The target is a DinB family protein from Bacillales.

Target sequence: MNELIFRLSQIIDALPPELEALSETALASRPSPNKWSSKEILGHLCDSAIHNLTRFIHAQMEEAPFSIQKYDQNQWVRLQHYQLAPITDIIPFWIYLNKSILRIISAIPQEKCTTVCILPNGDTVTLQWLVSDYLTQMEHHLQQMAENLKLGGKS

Starting binder sequence: DDEEAIQDLFDFLDRRAQAIEASGDDDDASTRIALMLIRRAAEARDDFRSSDDDSEEKRDARAILRFLLFILFHLFASDDDDDEDEFDDALDDY

Modelled complex:
Amino acid sequence: MNELIFRLSQIIDALPPELEALSETALASRPSPNKWSSKEILGHLCDSAIHNLTRFIHAQMEEAPFSIQKYDQNQWVRLQHYQLAPITDIIPFWIYLNKSILRIISAIPQEKCTTVCILPNGDTVTLQWLVSDYLTQMEHHLQQMAENLKLGGKS
Amino acid sequence: DDEEAIQDLFDFLDRRAQAIEASGDDDDASTRIALMLIRRAAEARDDFRSSDDDSEEKRDARAILRFLLFILFHLFASDDDDDEDEFDDALDDY
């Protein structure tokens, strides 16, 4: 757990200045009509934070096993209207959601780390695995943001 | 000097790309992502070098380059497994 806490803390500190330096044009550019812009990907990371914050709390409160419910990620990104929102609204939202997650995961008692959870596909995992996977998925999406960034007007 | 620092950084990235290709692991998803990001960083560097001083294009190219390097060094700091997934709009299933 401590390595995950350190790694998330470093991303929370280091990522925002890099995002703030990017133009709205670069952030809002979709690689194709069916793909998210980098701004929409950051928005999805906020939605992921909302759902996983809830799961990390519930897994500690409820009797095992804790069943995880899937959500419609595309519908969430659309209904949040991230593509039209200014990046200066989304960055603080991402920061404070992840600061909350950092506080929650830092306080998980050792005996709760092995709490059994059930993924929507029926696989069994631990609460510690869910926390690890949250960070892995964040890192994959940050890579996707990097792939989707283009200098304005360049394709 | 900035130009020398940029050259040293891309010499390192080029050596890392050659090592990946020489290992024969370039079919693996994490390896392909690393090679793609190195290529994108070189493109952003070239855009930065070719843009007029004080232009919006030069500022944007620098910001994109910095973001790509931030991601690359986080990727290199992770020595994990990554042969599972390719890029997708919604990578998480849950």

All structures and binding outcomes here are computational predictions, and none has been measured.

Q: What happens with serine in place of the binder's Ala63, phenylalanine in place of Ile64 and tyrosine in place of Phe87?

A: The modelled interface deteriorates sharply, leaving no reliable placement. In the starting design, our template, Ala63 and Ile64 of helix 3 touch the target's Ala21, Leu22 and Leu151, while Phe87 in the tail meets target Gln144. Added polarity or bulk may fit poorly, but no mutation is isolated.

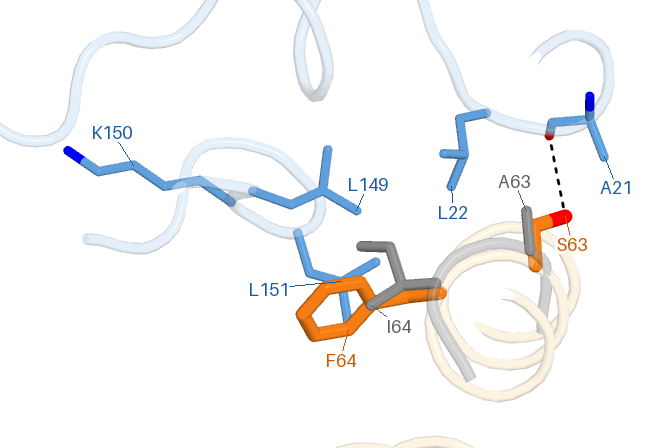
Phenylalanine in place of Ile64 and serine in place of Ala63 near target Ala21, Leu22 and Leu151, with old side chains gray, new ones orange and target residues blue. In every panel, a dashed line is a polar contact in that particular model; only those that persist from model to model count as bonds in the text.

Q: What about methionine in place of Phe67, in helix 3?

A: This is predicted to weaken binding greatly, with no dependable pose. Phe67 nestles among the target's Leu15, Leu19, Leu22, Met145, Ala146 and Leu149. Methionine is also hydrophobic, so the ring's broad, rigid shape probably matters.

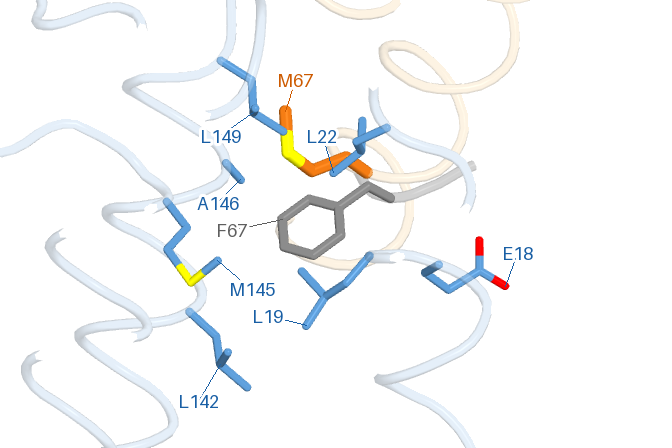
Methionine in place of Phe67, laid onto the template's pose near target Leu19, Leu22 and Met145.

Q: And glycine in place of Asp89, in the tail?

A: The modelled interaction gets stronger, and this becomes the template. Asp89 hydrogen-bonded to the target's Gln144 and Trp36 backbone; glycine only brushes target Lys70 and Gln137. The pose shifts, and binder Leu91 gains target Leu119 and Pro120 while Tyr94 loses several contacts. Glycine's flexibility may let the tail settle better.

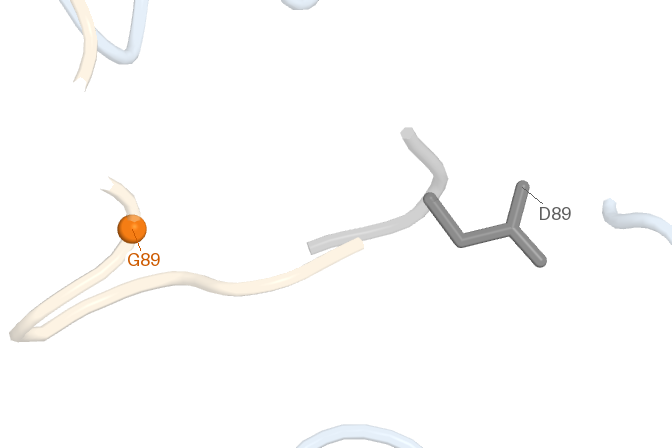
Glycine in place of Asp89, with the old binder laid onto the new pose.

Q: Suppose we put lysine in place of Ile64, phenylalanine in place of Arg66, glycine in place of Leu91 and leucine in place of Asp92?

A: The design comes out far behind in the prediction and cannot be placed reliably. It gives up Arg66's salt bridge to target Glu18, Leu91's hydrophobic contacts and Asp92's hydrogen bonds to target His44, Gln73 and His141. The new lysine might also repel target Lys150. Any of these could contribute.

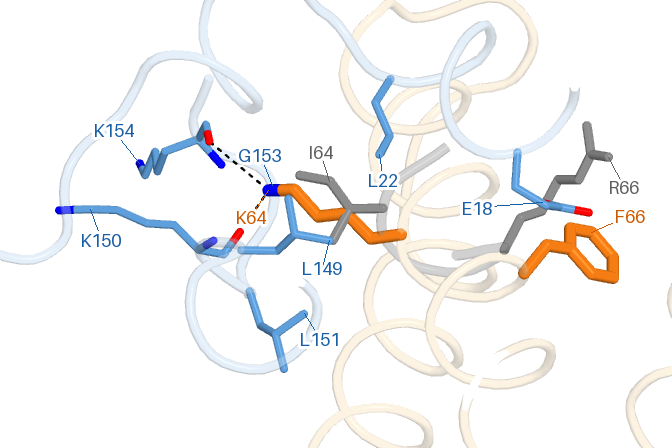
Lysine in place of Ile64 and phenylalanine in place of Arg66, near target Glu18 and Lys150.

Q: What does threonine in place of Leu75, in helix 3, do?

A: Predicted binding is about unchanged, so the template stays. Leucine grazed target Gln143; threonine hydrogen-bonds to it and touches target Glu139. However, binder His74 loses target Ile11 and Glu139, perhaps cancelling the gain.

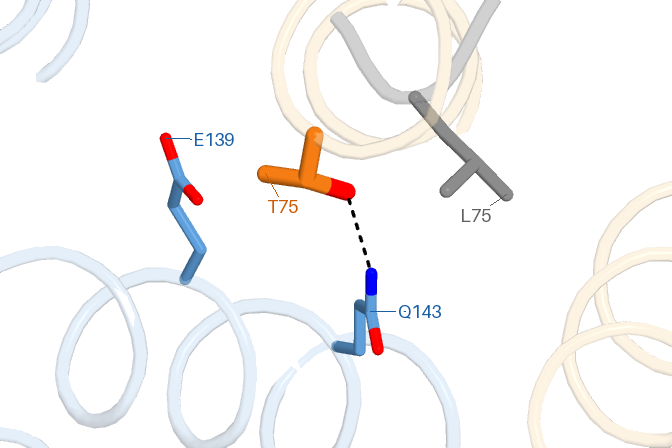
Threonine in place of Leu75, near target Glu139 and Gln143.

Q: How about valine in place of Ala63, isoleucine in place of Phe67 and serine in place of the tail's Ala90?

A: The design underperforms badly in silico, with no trustworthy pose. Ala90 only skimmed the target. Losing the Phe67 ring is a plausible cause, given the methionine result, though valine might also crowd target Ala21 and Leu22.

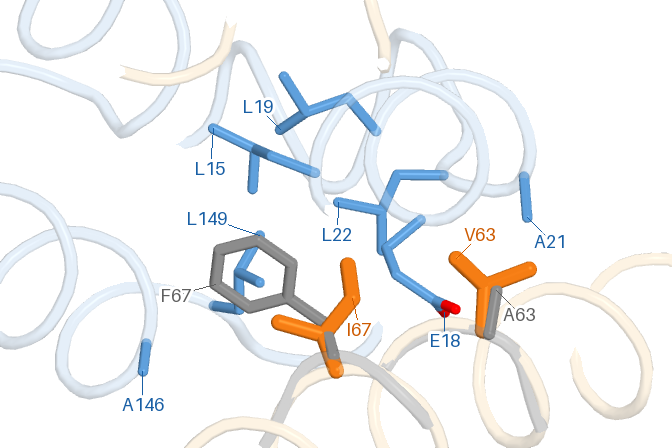
Isoleucine in place of Phe67 and valine in place of Ala63, laid onto the template's pose near target Leu19, Ala21 and Leu22.

Q: What follows from alanine in place of Phe87?

A: The modelled interface holds about level, and the template stays. The ring rested against target Gln137 and His140, whereas alanine scarcely reaches Gln137. Binder Asp93 gains a backbone hydrogen bond to target Gln73. This ring, on a polar surface, seems dispensable.

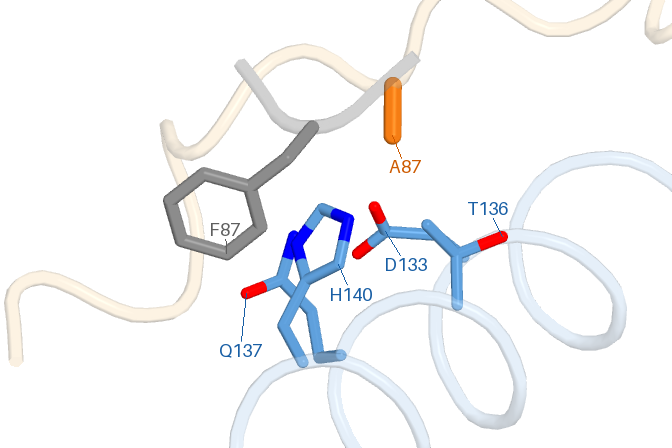
Alanine in place of Phe87, near target Gln137 and His140.

Q: What if the tail has serine in place of Asp85, tryptophan in place of Asp88 and glutamate in place of Asp93?

A: The modelled interaction gets weaker. Asp85's hydrogen bond to target Ser132 and Asp93's salt bridge to target Lys70 vanish, and none of the replacements finds a steady partner. The pose shifts and binder Leu91 loses its hydrophobic contacts, so the tail may be less well anchored.

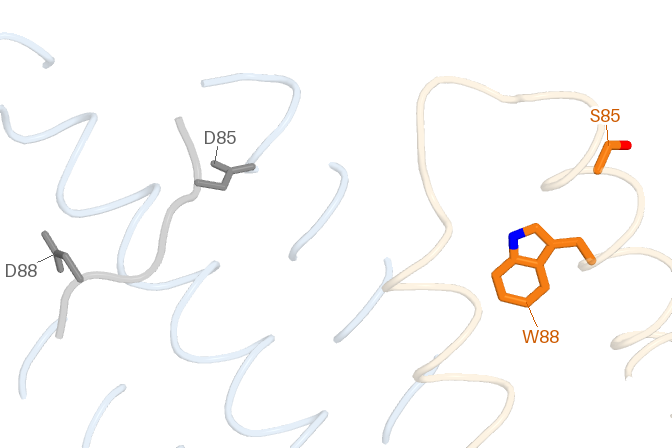
Serine in place of Asp85 and tryptophan in place of Asp88, with the old binder laid onto the new pose.

Q: And tyrosine in place of Glu84, also in the tail?

A: This is predicted to weaken binding. Glutamate had no stable contact, and tyrosine only brushes target His140 and Gln143. The cost may be indirect: binder Asp92 stops nestling against target His141, and Asp93 loses its salt bridge.

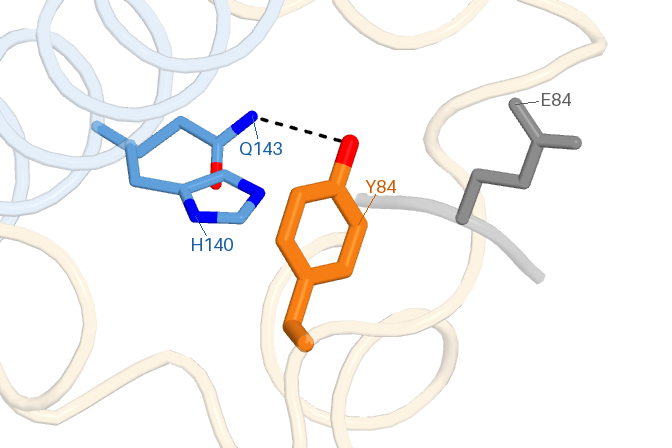
Tyrosine in place of Glu84 near target His140 and Gln143, with the old binder laid onto the new pose.

Q: What comes of histidine in place of Asp47 in helix 2, alanine in place of Leu75 and valine in place of Phe87?

A: The design comes out behind in the prediction. Histidine keeps aspartate's contact with target Leu151, alanine still grazes target Gln143, and valine loses target His140. Binder Ile64, Phe67 and His74 also shed contacts, suggesting a looser helix 3, though the responsible mutation is unclear.

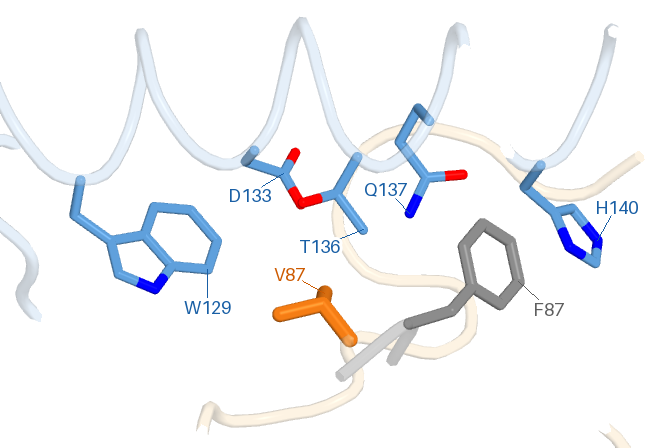
Valine in place of Phe87, near target Gln137 and His140.

Q: Consider isoleucine in place of Ala63, histidine in place of Phe67, leucine in place of Phe70 and glutamine in place of Asp93. What happens?

A: The modelled interface deteriorates severely, with no credible placement. Histidine offers a smaller, polar ring to Phe67's hydrophobic pocket. Phe70's ring no longer covers target Ala14, Leu15 and Glu18, position 63 grows, and Asp93's charge goes. These effects cannot be separated.

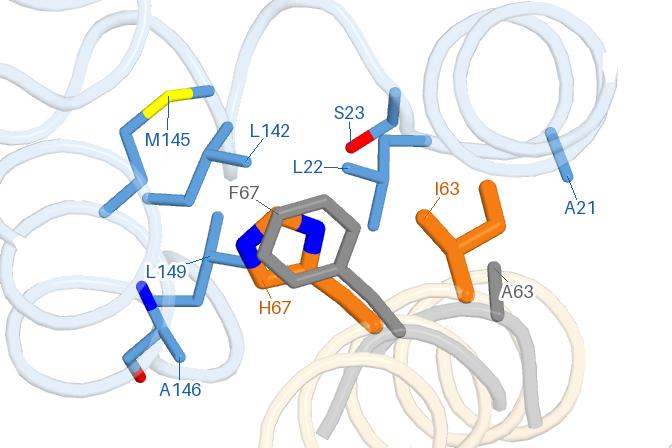
Histidine in place of Phe67 and isoleucine in place of Ala63, laid onto the template's pose near target Ala21, Leu22 and Met145.

Q: How does the binder fare with glutamate in place of Asp60 in helix 3, aspartate in place of Phe87 and serine in place of Leu91?

A: It underperforms in silico. Glutamate adds a hydrogen bond to target Ser23, but aspartate makes only glancing contact, and serine abandons target Leu119 and Pro120. Binder Asp92 also loses its hydrogen bond to target His44. A weaker hold by the tail may outweigh the gain.

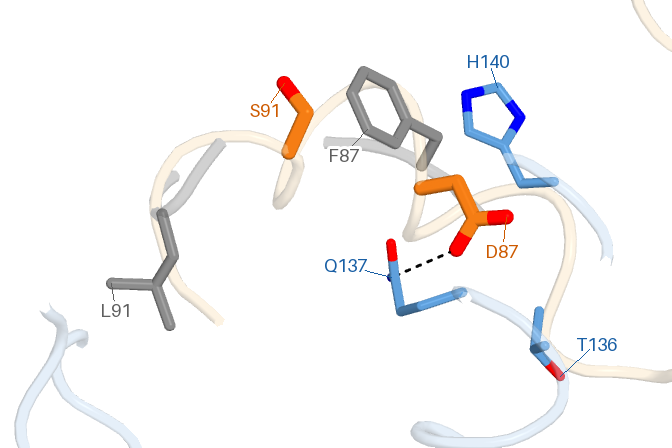
Serine in place of Leu91 and aspartate in place of Phe87 near target Gln137 and His140, with the old binder laid onto the new pose.

Q: What about leucine in place of His74 and glutamine in place of Ala77, both in helix 3, with arginine in place of the terminal Tyr94?

A: The modelled interface improves, and this becomes the template. Leucine loses histidine's hydrogen bond to target Glu139 but keeps target Ile11, and its backbone hydrogen-bonds to target Arg7. Glutamine also bonds to Arg7, where alanine had no steady contact. Arg94 retains tyrosine's contact with target Trp36 and adds hydrogen bonds to target Asn74 and the Asn34 backbone. Engaging Arg7 may help, but the credit is shared.

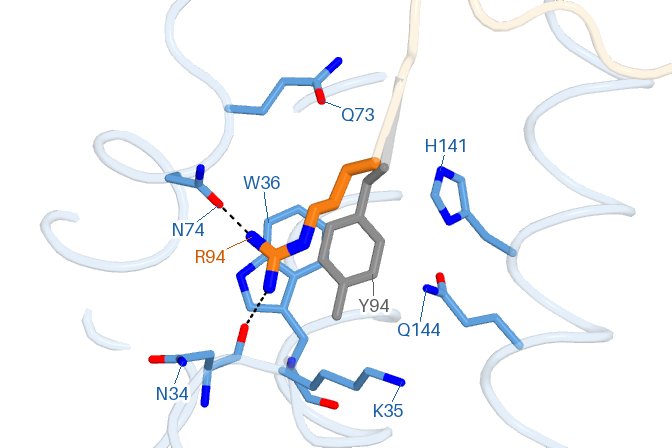
Arginine in place of Tyr94, near target Asn34, Trp36 and Asn74.

Q: What if we put arginine in place of Met36 in helix 2, glutamate in place of Asp60, asparagine in place of Ile64 and glutamate in place of Arg94?

A: The design outperforms the template in silico and replaces it. Arg36 forms a salt bridge with target Glu147, which methionine merely touched, and binder Leu37 and Arg40 gain contacts there too. Glu60 rests against target Ser23, and Asn64 keeps target Leu149 and Leu151 while leaving Lys150. Glu94 loses arginine's hydrogen bonds, so the gain plausibly comes from helix 2, although no mutation is isolated.

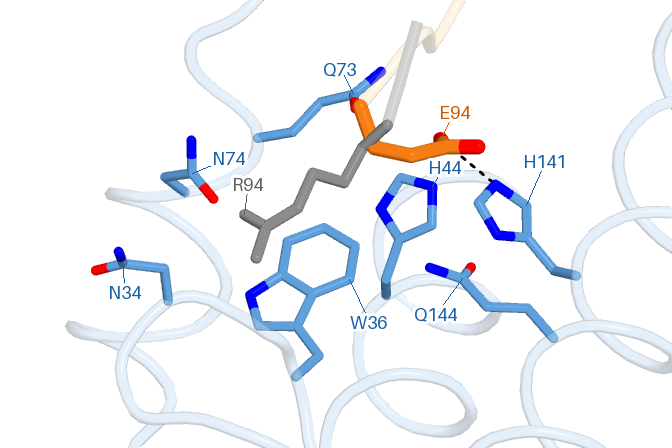
Glutamate in place of Arg94, near target Asn34, Trp36 and Gln144.

Q: And aspartate in place of Ile71 and lysine in place of Ser78, both in helix 3, with arginine in place of Gly89?

A: The modelled interaction gets much weaker, and no reliable pose emerges. Ile71 lay against target Leu142, Gln143 and Ala146, where burying a charge is probably costly. Ser78 and Gly89 had little contact, but lysine might repel target Arg7 and arginine could restrict the tail.

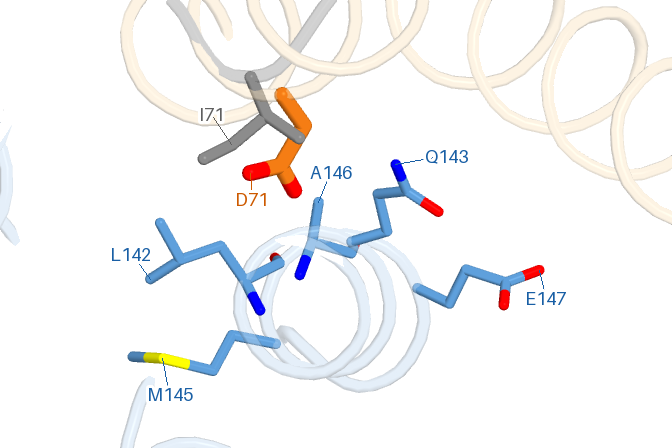
Aspartate in place of Ile71, laid onto the template's pose near target Leu142, Gln143 and Ala146.

The best design is therefore the last template, carrying Arg36, Glu60, Asn64, Leu74, Gln77, Gly89 and Glu94. It comes out far ahead of the start in the prediction, with a confidently modelled interface.

Final binder sequence: DDEEAIQDLFDFLDRRAQAIEASGDDDDASTRIALRLIRRAAEARDDFRSSDDDSEEKREARANLRFLLFILFLLFQSDDDDDEDEFDGALDDE

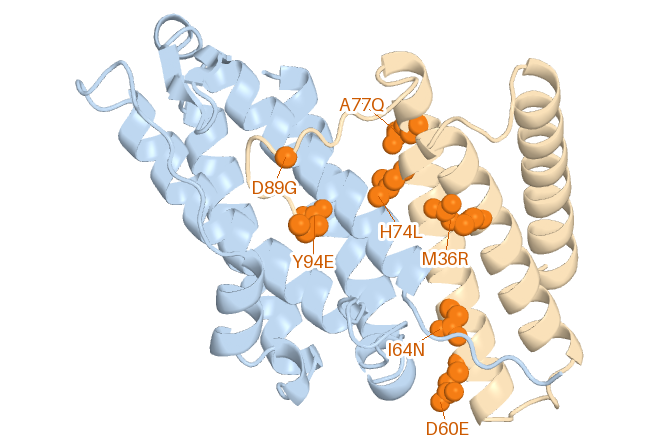
The final complex, with the target pale blue, the binder pale orange and side chains that differ from the start as orange spheres.

The predictions favor a hydrophobic face on the binder's helix 3: Phe67 against target Leu19, Leu22, Met145 and Ala146, flanked by small Ala63 and nonpolar Leu68, Phe70 and Ile71. Only Phe67 among these was changed alone. Around that face, the favored binder pairs Arg36 with target Glu147, Arg66 with target Glu18 and Gln77 with target Arg7, while Arg40 hydrogen-bonds to the target's backbone.

In the tail, the predictions favor flexible Gly89, hydrophobic Leu91 near target Leu119, and Asp92 and Asp93 opposite target Arg55 and Lys70. They argue against replacing Phe67 or putting tyrosine at 84 and, less certainly, against enlarging Ala63, charging position 71 or removing Leu91's hydrophobic side chain.